# Substitutions in a nanobody designed against ribosomal protein uL23

Target, large ribosomal subunit protein uL23 from Thermoprotei: MSVIRRFVLTEKALMLAEKENKITIIVDRSATKGVIKEQVEKLYGVKVEKVNTLITSRGEKKAIVKLAKENNAFDLLSRLGLL

Starting nanobody (VHH), 118 residues: EVQLVESGGGLVQPGGSLRLSCAASDYPGTFYRMGWYRQAPGKGREFVAAIFVSGTTFYADSVKGRFTISRDNSKNTVYLQMNSLRAEDTAVYYCAAAEEGASRFQYWGQGTQVTVSS

Backbone model:
Amino acid sequence: MSVIRRFVLTEKALMLAEKENKITIIVDRSATKGVIKEQVEKLYGVKVEKVNTLITSRGEKKAIVKLAKENNAFDLLSRLGLL
Amino acid sequence: EVQLVESGGGLVQPGGSLRLSCAASDYPGTFYRMGWYRQAPGKGREFVAAIFVSGTTFYADSVKGRFTISRDNSKNTVYLQMNSLRAEDTAVYYCAAAEEGASRFQYWGQGTQVTVSS
């Protein structure tokens, strides 16, 4: 089962993708950074450099996932039809 | 029902310019995000540009410096100024729009043909 629930596509999230090579996702509250990294790499065919998580005011776990430099976050979002 | 209608496509020589427009009907609010996609024959749909209600823009690398997206929030209209056109820009161009909170574009136009050839 994937712990990834949805992508966040706000203006700020897209700026992070373009400027910092990061995608922003909502994940299961129980998901660990290691599991998030593994699933993002497996599901999307990318290499993950770093995962930061936080709990939003709405009680959801948000992950900001920095991709390795050989991958492009904005291009990933485009391939997934999310842009 | 919300409808997006593109206009401004046509036949143009390499190096030329076109300005596409896309107007939304029957939507009482202001779209959070609007954008342009294109599809050449035998290829998948490709992102071109997007603009948020704030005016912030994003472009595909292939069009940066040549294309400019803009919008008129009061008319729910988005524009694409296309300069220095090349043969590889030949495609059907689609307008798209999304409400705040949507995870992807919700509304799509039917497309307008842009053909760049001598």

Residues are numbered sequentially along each chain, not by an antibody scheme. Nothing was measured in a laboratory: both the structures and the verdict on each mutant came from computational prediction.

The site on the target combined a helical stretch (Glu11, Leu14, Met15, Glu18), the loop just before it (Leu9, Thr10), Phe74 and Asp75 on another helix, and the C-terminal tail (Gly81, Leu82, Leu83). It thus offered hydrophobic surface interspersed with acidic side chains.

In the starting model, the nanobody's Tyr32 (CDR1) and Phe52, Ser54 and Thr56 (CDR2) gathered around target Glu11, while Phe58 lay along the same helix. From the framework, Lys64 formed a salt bridge with target Glu18 and Phe47 rested on target Phe74. Tyr37, Phe47 and Phe105 (CDR3) surrounded the target's last residue, Leu83.

Every substitution below was in the nanobody. Each mutant was built on the best design so far, the incumbent, and compared with it.

## Mutant 1: T56D

Thr56 in CDR2 hydrogen-bonded to target Glu11 and packed against it. Replacing it with aspartate gave a predicted loss, and the starting design remained the incumbent. Asp56 still lay against Glu11, but the hydrogen bond was gone. Two carboxylates were now close together, so repulsion probably added to the cost.

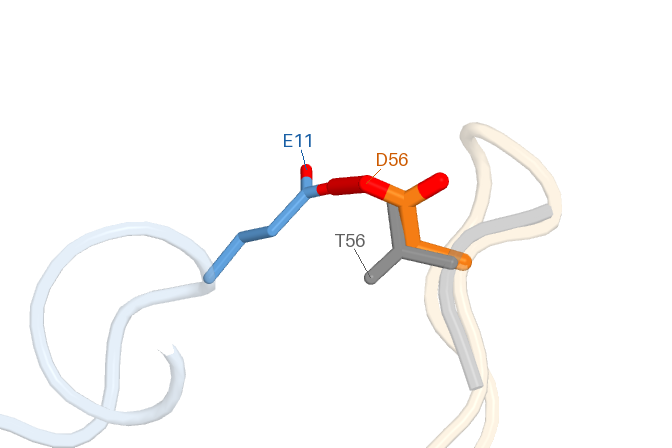
T56D beside target Glu11, with the old side chain in gray, the new one in orange and the target in blue. Only one of the repeated predictions is pictured each time, with dashes for its possible hydrogen bonds; the discussion ignores those that don't recur across predictions.

## Mutant 2: S54T

Ser54, also in CDR2, made another hydrogen bond to target Glu11. The substitution to threonine was predicted to be neutral and was not kept. Thr54 preserved the bond and added some packing against Glu11. Both residues carry a hydroxyl, and the extra methyl group apparently mattered little.

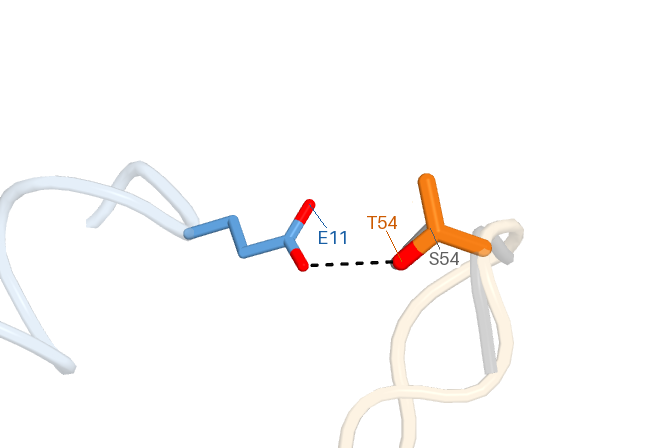
S54T and target Glu11.

## Mutant 3: R104L

Arg104 in CDR3 only grazed target Leu9, Gly81 and Leu82. With leucine in its place, the mutant scored level with the incumbent, which stayed. Leu104 packed against target Leu82, a reasonable hydrophobic pairing, but one that seemed worth no more than the arginine's loose contacts.

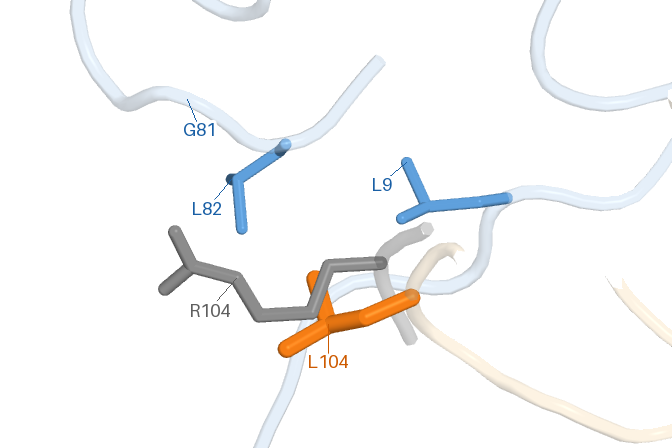
R104L with target Leu9, Gly81 and Leu82.

## Mutant 4: T56I and F105G

This mutant exchanged Thr56, with its hydrogen bond to target Glu11, for isoleucine, and Phe105, which lay against target Leu83, for glycine. The pair was favored by the calculation and became the incumbent.

Ile56 kept the packing on Glu11 without the hydrogen bond. Gly105 made no lasting contact, but neighboring Arg104 now packed against Leu83. Removing the ring may have let CDR3 settle differently against the target's tail, although the gain could not be assigned to either substitution alone.

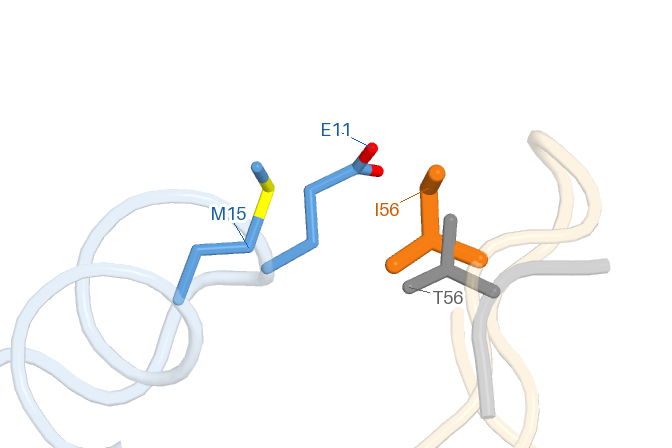
T56I with target Glu11 and Met15.

## Mutant 5: R33L

Arg33 in CDR1 brushed target Leu9, Leu14 and Leu83. Changing it to leucine produced a large predicted loss, and the mutant was dropped. The complex could no longer be modelled with confidence. Such light contacts did not explain so large an effect; the arginine may have supported the shape of the nanobody's binding surface.

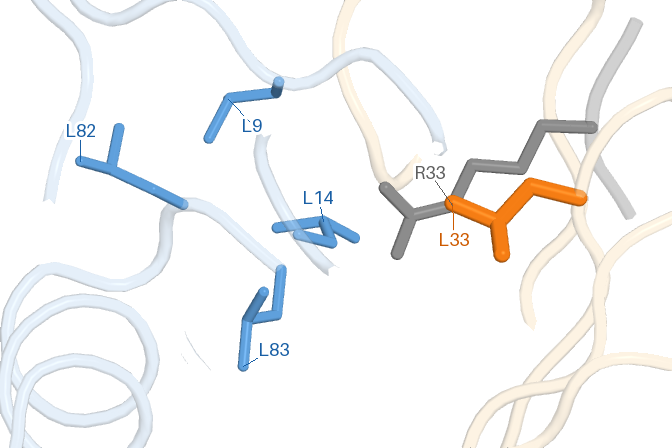
R33L among target Leu9, Leu14, Leu82 and Leu83.

## Mutant 6: Y32N and R33M

Tyr32, which hydrogen-bonded to the backbone of target Glu11, became asparagine, and the lightly engaged Arg33 became methionine. The mutant ranked worse, leaving the incumbent in place.

Neither new residue held a steady contact, and the nanobody's Phe52 lost its packing on target Thr10. The result fitted the idea that Arg33 helps organize its neighbors, but the change at position 32 could also have contributed.

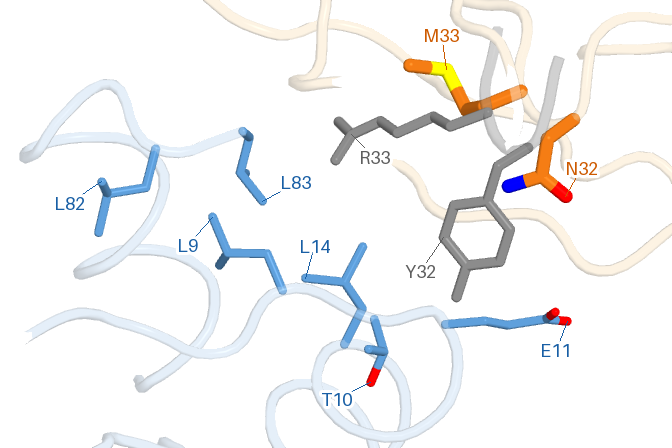
Y32N and R33M with target Leu9, Thr10, Glu11, Leu14, Leu82 and Leu83.

## Mutant 7: I56S

The incumbent's Ile56 touched target Glu11 through packing alone. Substituting serine was predicted to be beneficial, and this mutant, which retained Gly105, became the incumbent.

Ser56 kept the packing and restored a hydrogen bond to Glu11. A neutral hydroxyl can donate a hydrogen bond to a carboxylate, which neither isoleucine nor a charged aspartate side chain can do. That likely explained the gain, though serine and the original threonine were never compared in the same background.

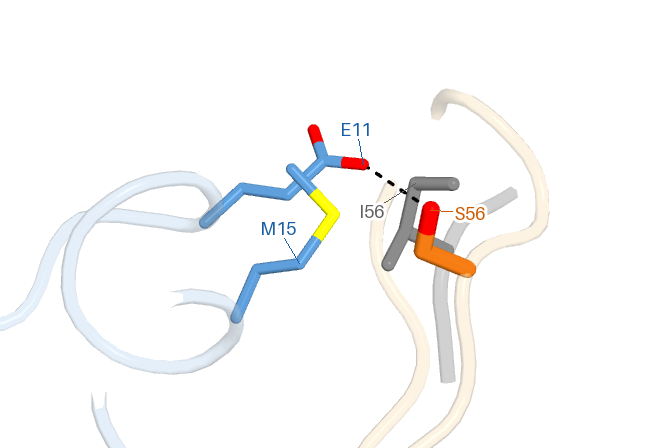
I56S with target Glu11 and Met15.

## Mutant 8: F52W

Phe52 in CDR2 lay against target Thr10, Glu11 and Leu14, where the loop enters the helix. The tryptophan mutant scored far below the incumbent and was discarded. Trp52 still reached Glu11 and Leu14 but lost Thr10. The larger double ring probably could not sit in the space that phenylalanine filled.

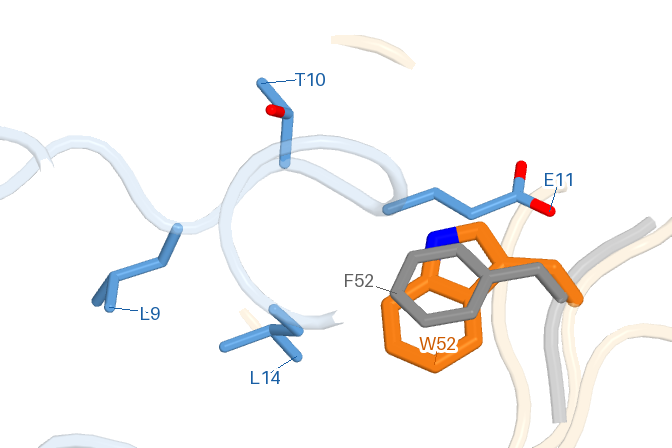
F52W with target Leu9, Thr10, Glu11 and Leu14.

## Mutant 9: F58K

Phe58 in CDR2 covered target Leu14, Met15, Glu18 and Phe74. Lysine at this position was strongly disfavored by the calculation and was not adopted. No reliable arrangement of the complex emerged. Although lysine could in principle pair with Glu18, a flexible, charged chain was probably a poor replacement for a flat ring on this mostly hydrophobic patch.

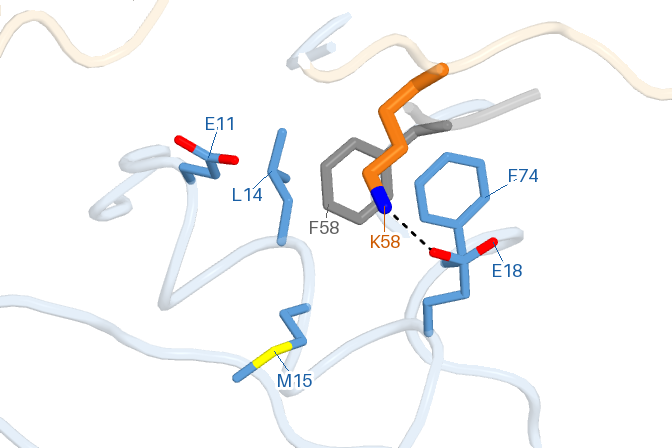
F58K with target Glu11, Leu14, Met15, Glu18 and Phe74.

## Mutant 10: Y59R and R104K

Tyr59 in CDR2, at the fringe of target Phe74, became arginine. Arg104, which in the incumbent hydrogen-bonded to the backbone of target Gly81 and packed on Leu83, became lysine. Together they ranked about the same as the incumbent and were not carried forward.

Arg59 remained peripheral. Lys104 kept both of the arginine's interactions and added a hydrogen bond to the Leu83 backbone. Either long, basic side chain seemed able to serve the target's tail.

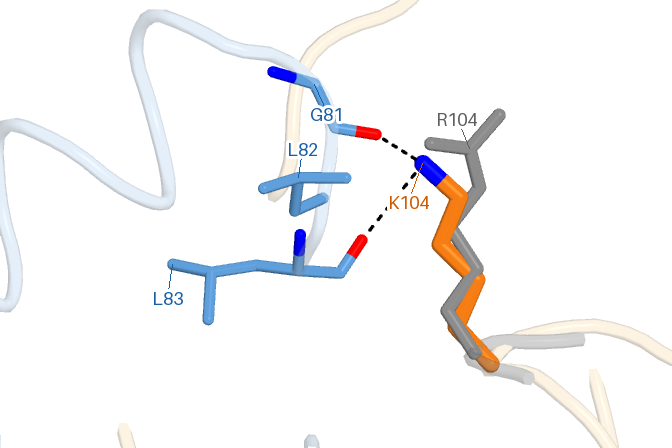
R104K with target Gly81, Leu82 and Leu83.

## Mutant 11: F52P

Here proline replaced the Phe52 ring that rested on target Thr10, Glu11 and Leu14. The substitution was predicted to be highly deleterious, so the incumbent stood. The nanobody could not be placed on the target with confidence. Proline lacks the ring's reach and restricts the backbone, so it may have both emptied the contact and distorted CDR2.

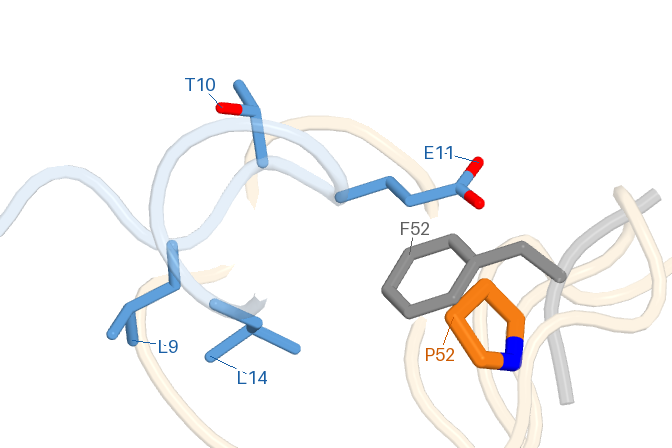
F52P with target Leu9, Thr10, Glu11 and Leu14.

## Mutant 12: Y32V and F52M

Valine replaced Tyr32, the partner of the target's Glu11 backbone, and methionine replaced Phe52 against target Thr10, Glu11 and Leu14. The outcome was a large predicted loss, and neither was kept.

Val32 had no stable contact, and Met52 retained only Glu11. Elsewhere, the nanobody's Phe47 gained a backbone hydrogen bond to target Ser78, and its Asp61 was no longer close to the like-charged target Asp75. These changes suggested a shifted binding position, and they did not compensate. Loss of the Phe52 ring was a plausible cause, but it was not isolated.

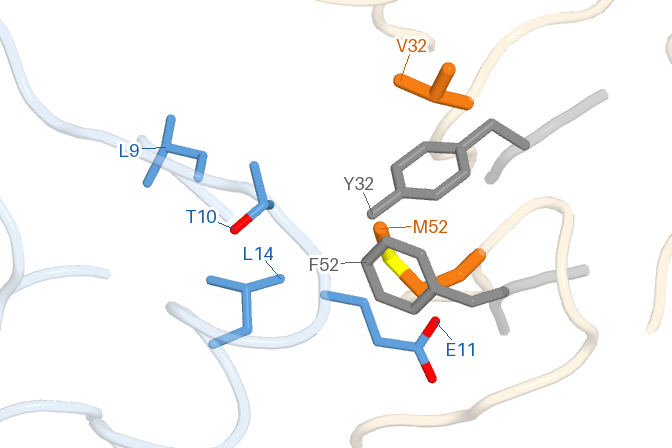
Y32V and F52M with target Leu9, Thr10, Glu11 and Leu14.

## Mutant 13: F52P and F58L

Both CDR2 phenylalanines, which together spanned the target from Thr10 to Glu18 and reached Phe74, were changed, to proline at 52 and leucine at 58. The mutant ranked far worse and was set aside. Again the prediction yielded no trustworthy complex. Because F52P alone had done the same, this mutant said little about leucine at 58.

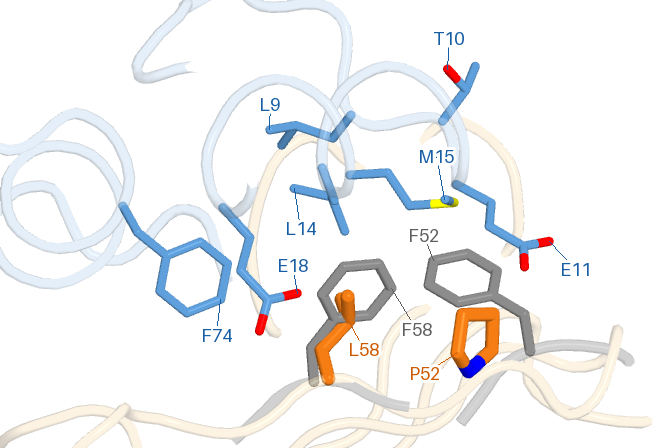
F52P and F58L with target Leu9, Thr10, Glu11, Leu14, Met15, Glu18 and Phe74.

## Mutant 14: Y59F

Tyr59 made only glancing contact with target Phe74. Removing its hydroxyl by substituting phenylalanine was predicted to be neutral, and the incumbent was retained. Phe59 stayed just as marginal, suggesting that the hydroxyl contributed little to the interface.

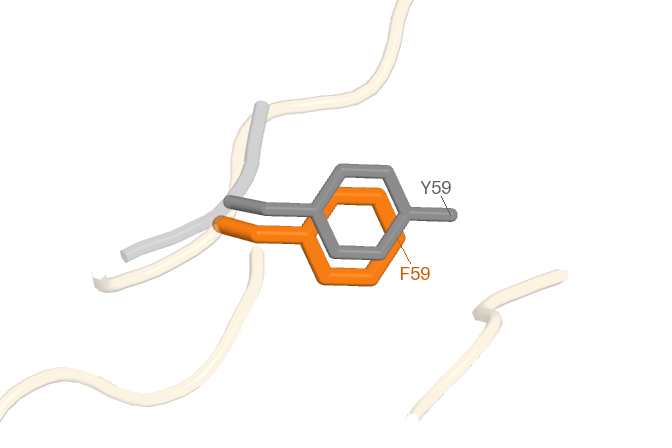
Y59F, with no target residue near enough to be drawn.

## Mutant 15: F52Y and R104F

Tyrosine added a hydroxyl to the Phe52 ring on target Thr10, Glu11 and Leu14, while phenylalanine replaced Arg104 beside target Gly81 and Leu83. This combination scored far below the incumbent and was rejected.

Tyr52 kept the ring's packing and gained a hydrogen bond to the backbone of target Leu9. Phe104 packed on target Leu9, Leu82 and Leu83 but gave up the bond to Gly81. These contacts did not readily explain the size of the loss, and either substitution could have been responsible.

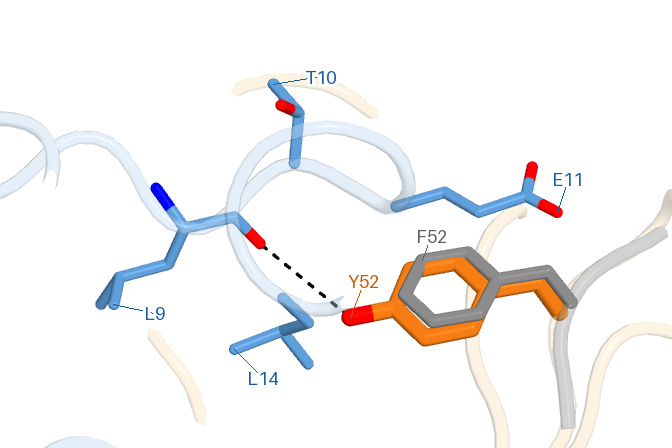
F52Y with target Leu9, Thr10, Glu11 and Leu14.

## Mutant 16: Y32T

Tyr32, with its hydrogen bond to the target's Glu11 backbone, was changed alone to threonine. The calculation showed no clear preference, so tyrosine stayed. Thr32 made no steady contact, implying that the bond was dispensable. This pointed toward R33M and F52M as the likelier causes of the losses in mutants 6 and 12, although asparagine and valine need not behave like threonine.

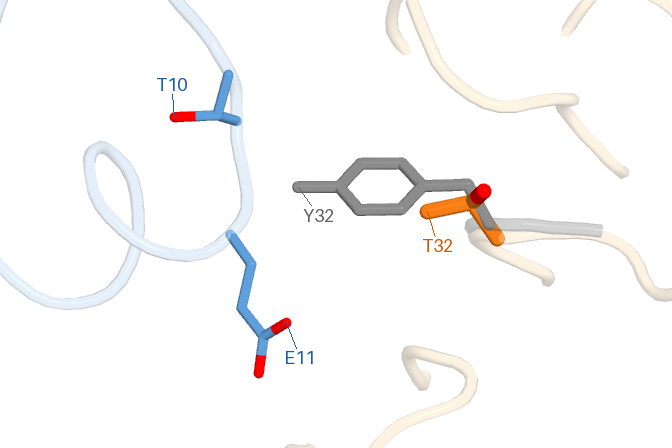
Y32T with target Thr10 and Glu11.

## The final design

The best design was mutant 7: EVQLVESGGGLVQPGGSLRLSCAASDYPGTFYRMGWYRQAPGKGREFVAAIFVSGSTFYADSVKGRFTISRDNSKNTVYLQMNSLRAEDTAVYYCAAAEEGASRGQYWGQGTQVTVSS

It differed from the start by T56S and F105G and ranked far better, with moderate confidence in its predicted interface. The nanobody's Asp61 lay near target Asp75, a like-charge pairing that was never tested directly.

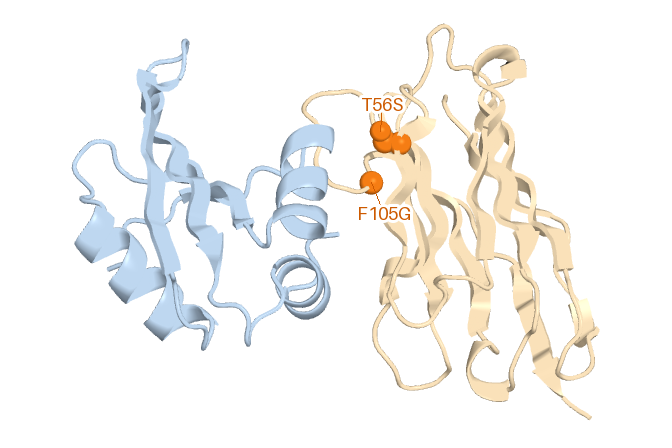
The final complex, with the target in pale blue, the nanobody in pale orange and the side chains that differ from the start as orange spheres.

## What the predictions favor against this target

The predictions favored phenylalanine at nanobody positions 52 and 58, covering the target's Thr10, Leu14, Met15 and Phe74. Every mutant that altered either ring ranked far worse, even with a larger aromatic at 52. Arg33 also appeared worth keeping despite its slight contacts. Beside target Glu11, small hydroxyl residues suited positions 54 and 56: serine or threonine at 54, and serine over isoleucine at 56.

At the target's tail, the favored arrangement had glycine at 105 and a long basic residue at 104 reaching Gly81 and Leu83. Framework Tyr37, Phe47 and Lys64 also contributed contacts but were never varied. Positions 32 and 59 appeared more tolerant.

The calculations argued against an acid next to target Glu11, a charge in place of Phe58, a proline or bulkier ring at 52, and a hydrophobic replacement for Arg33.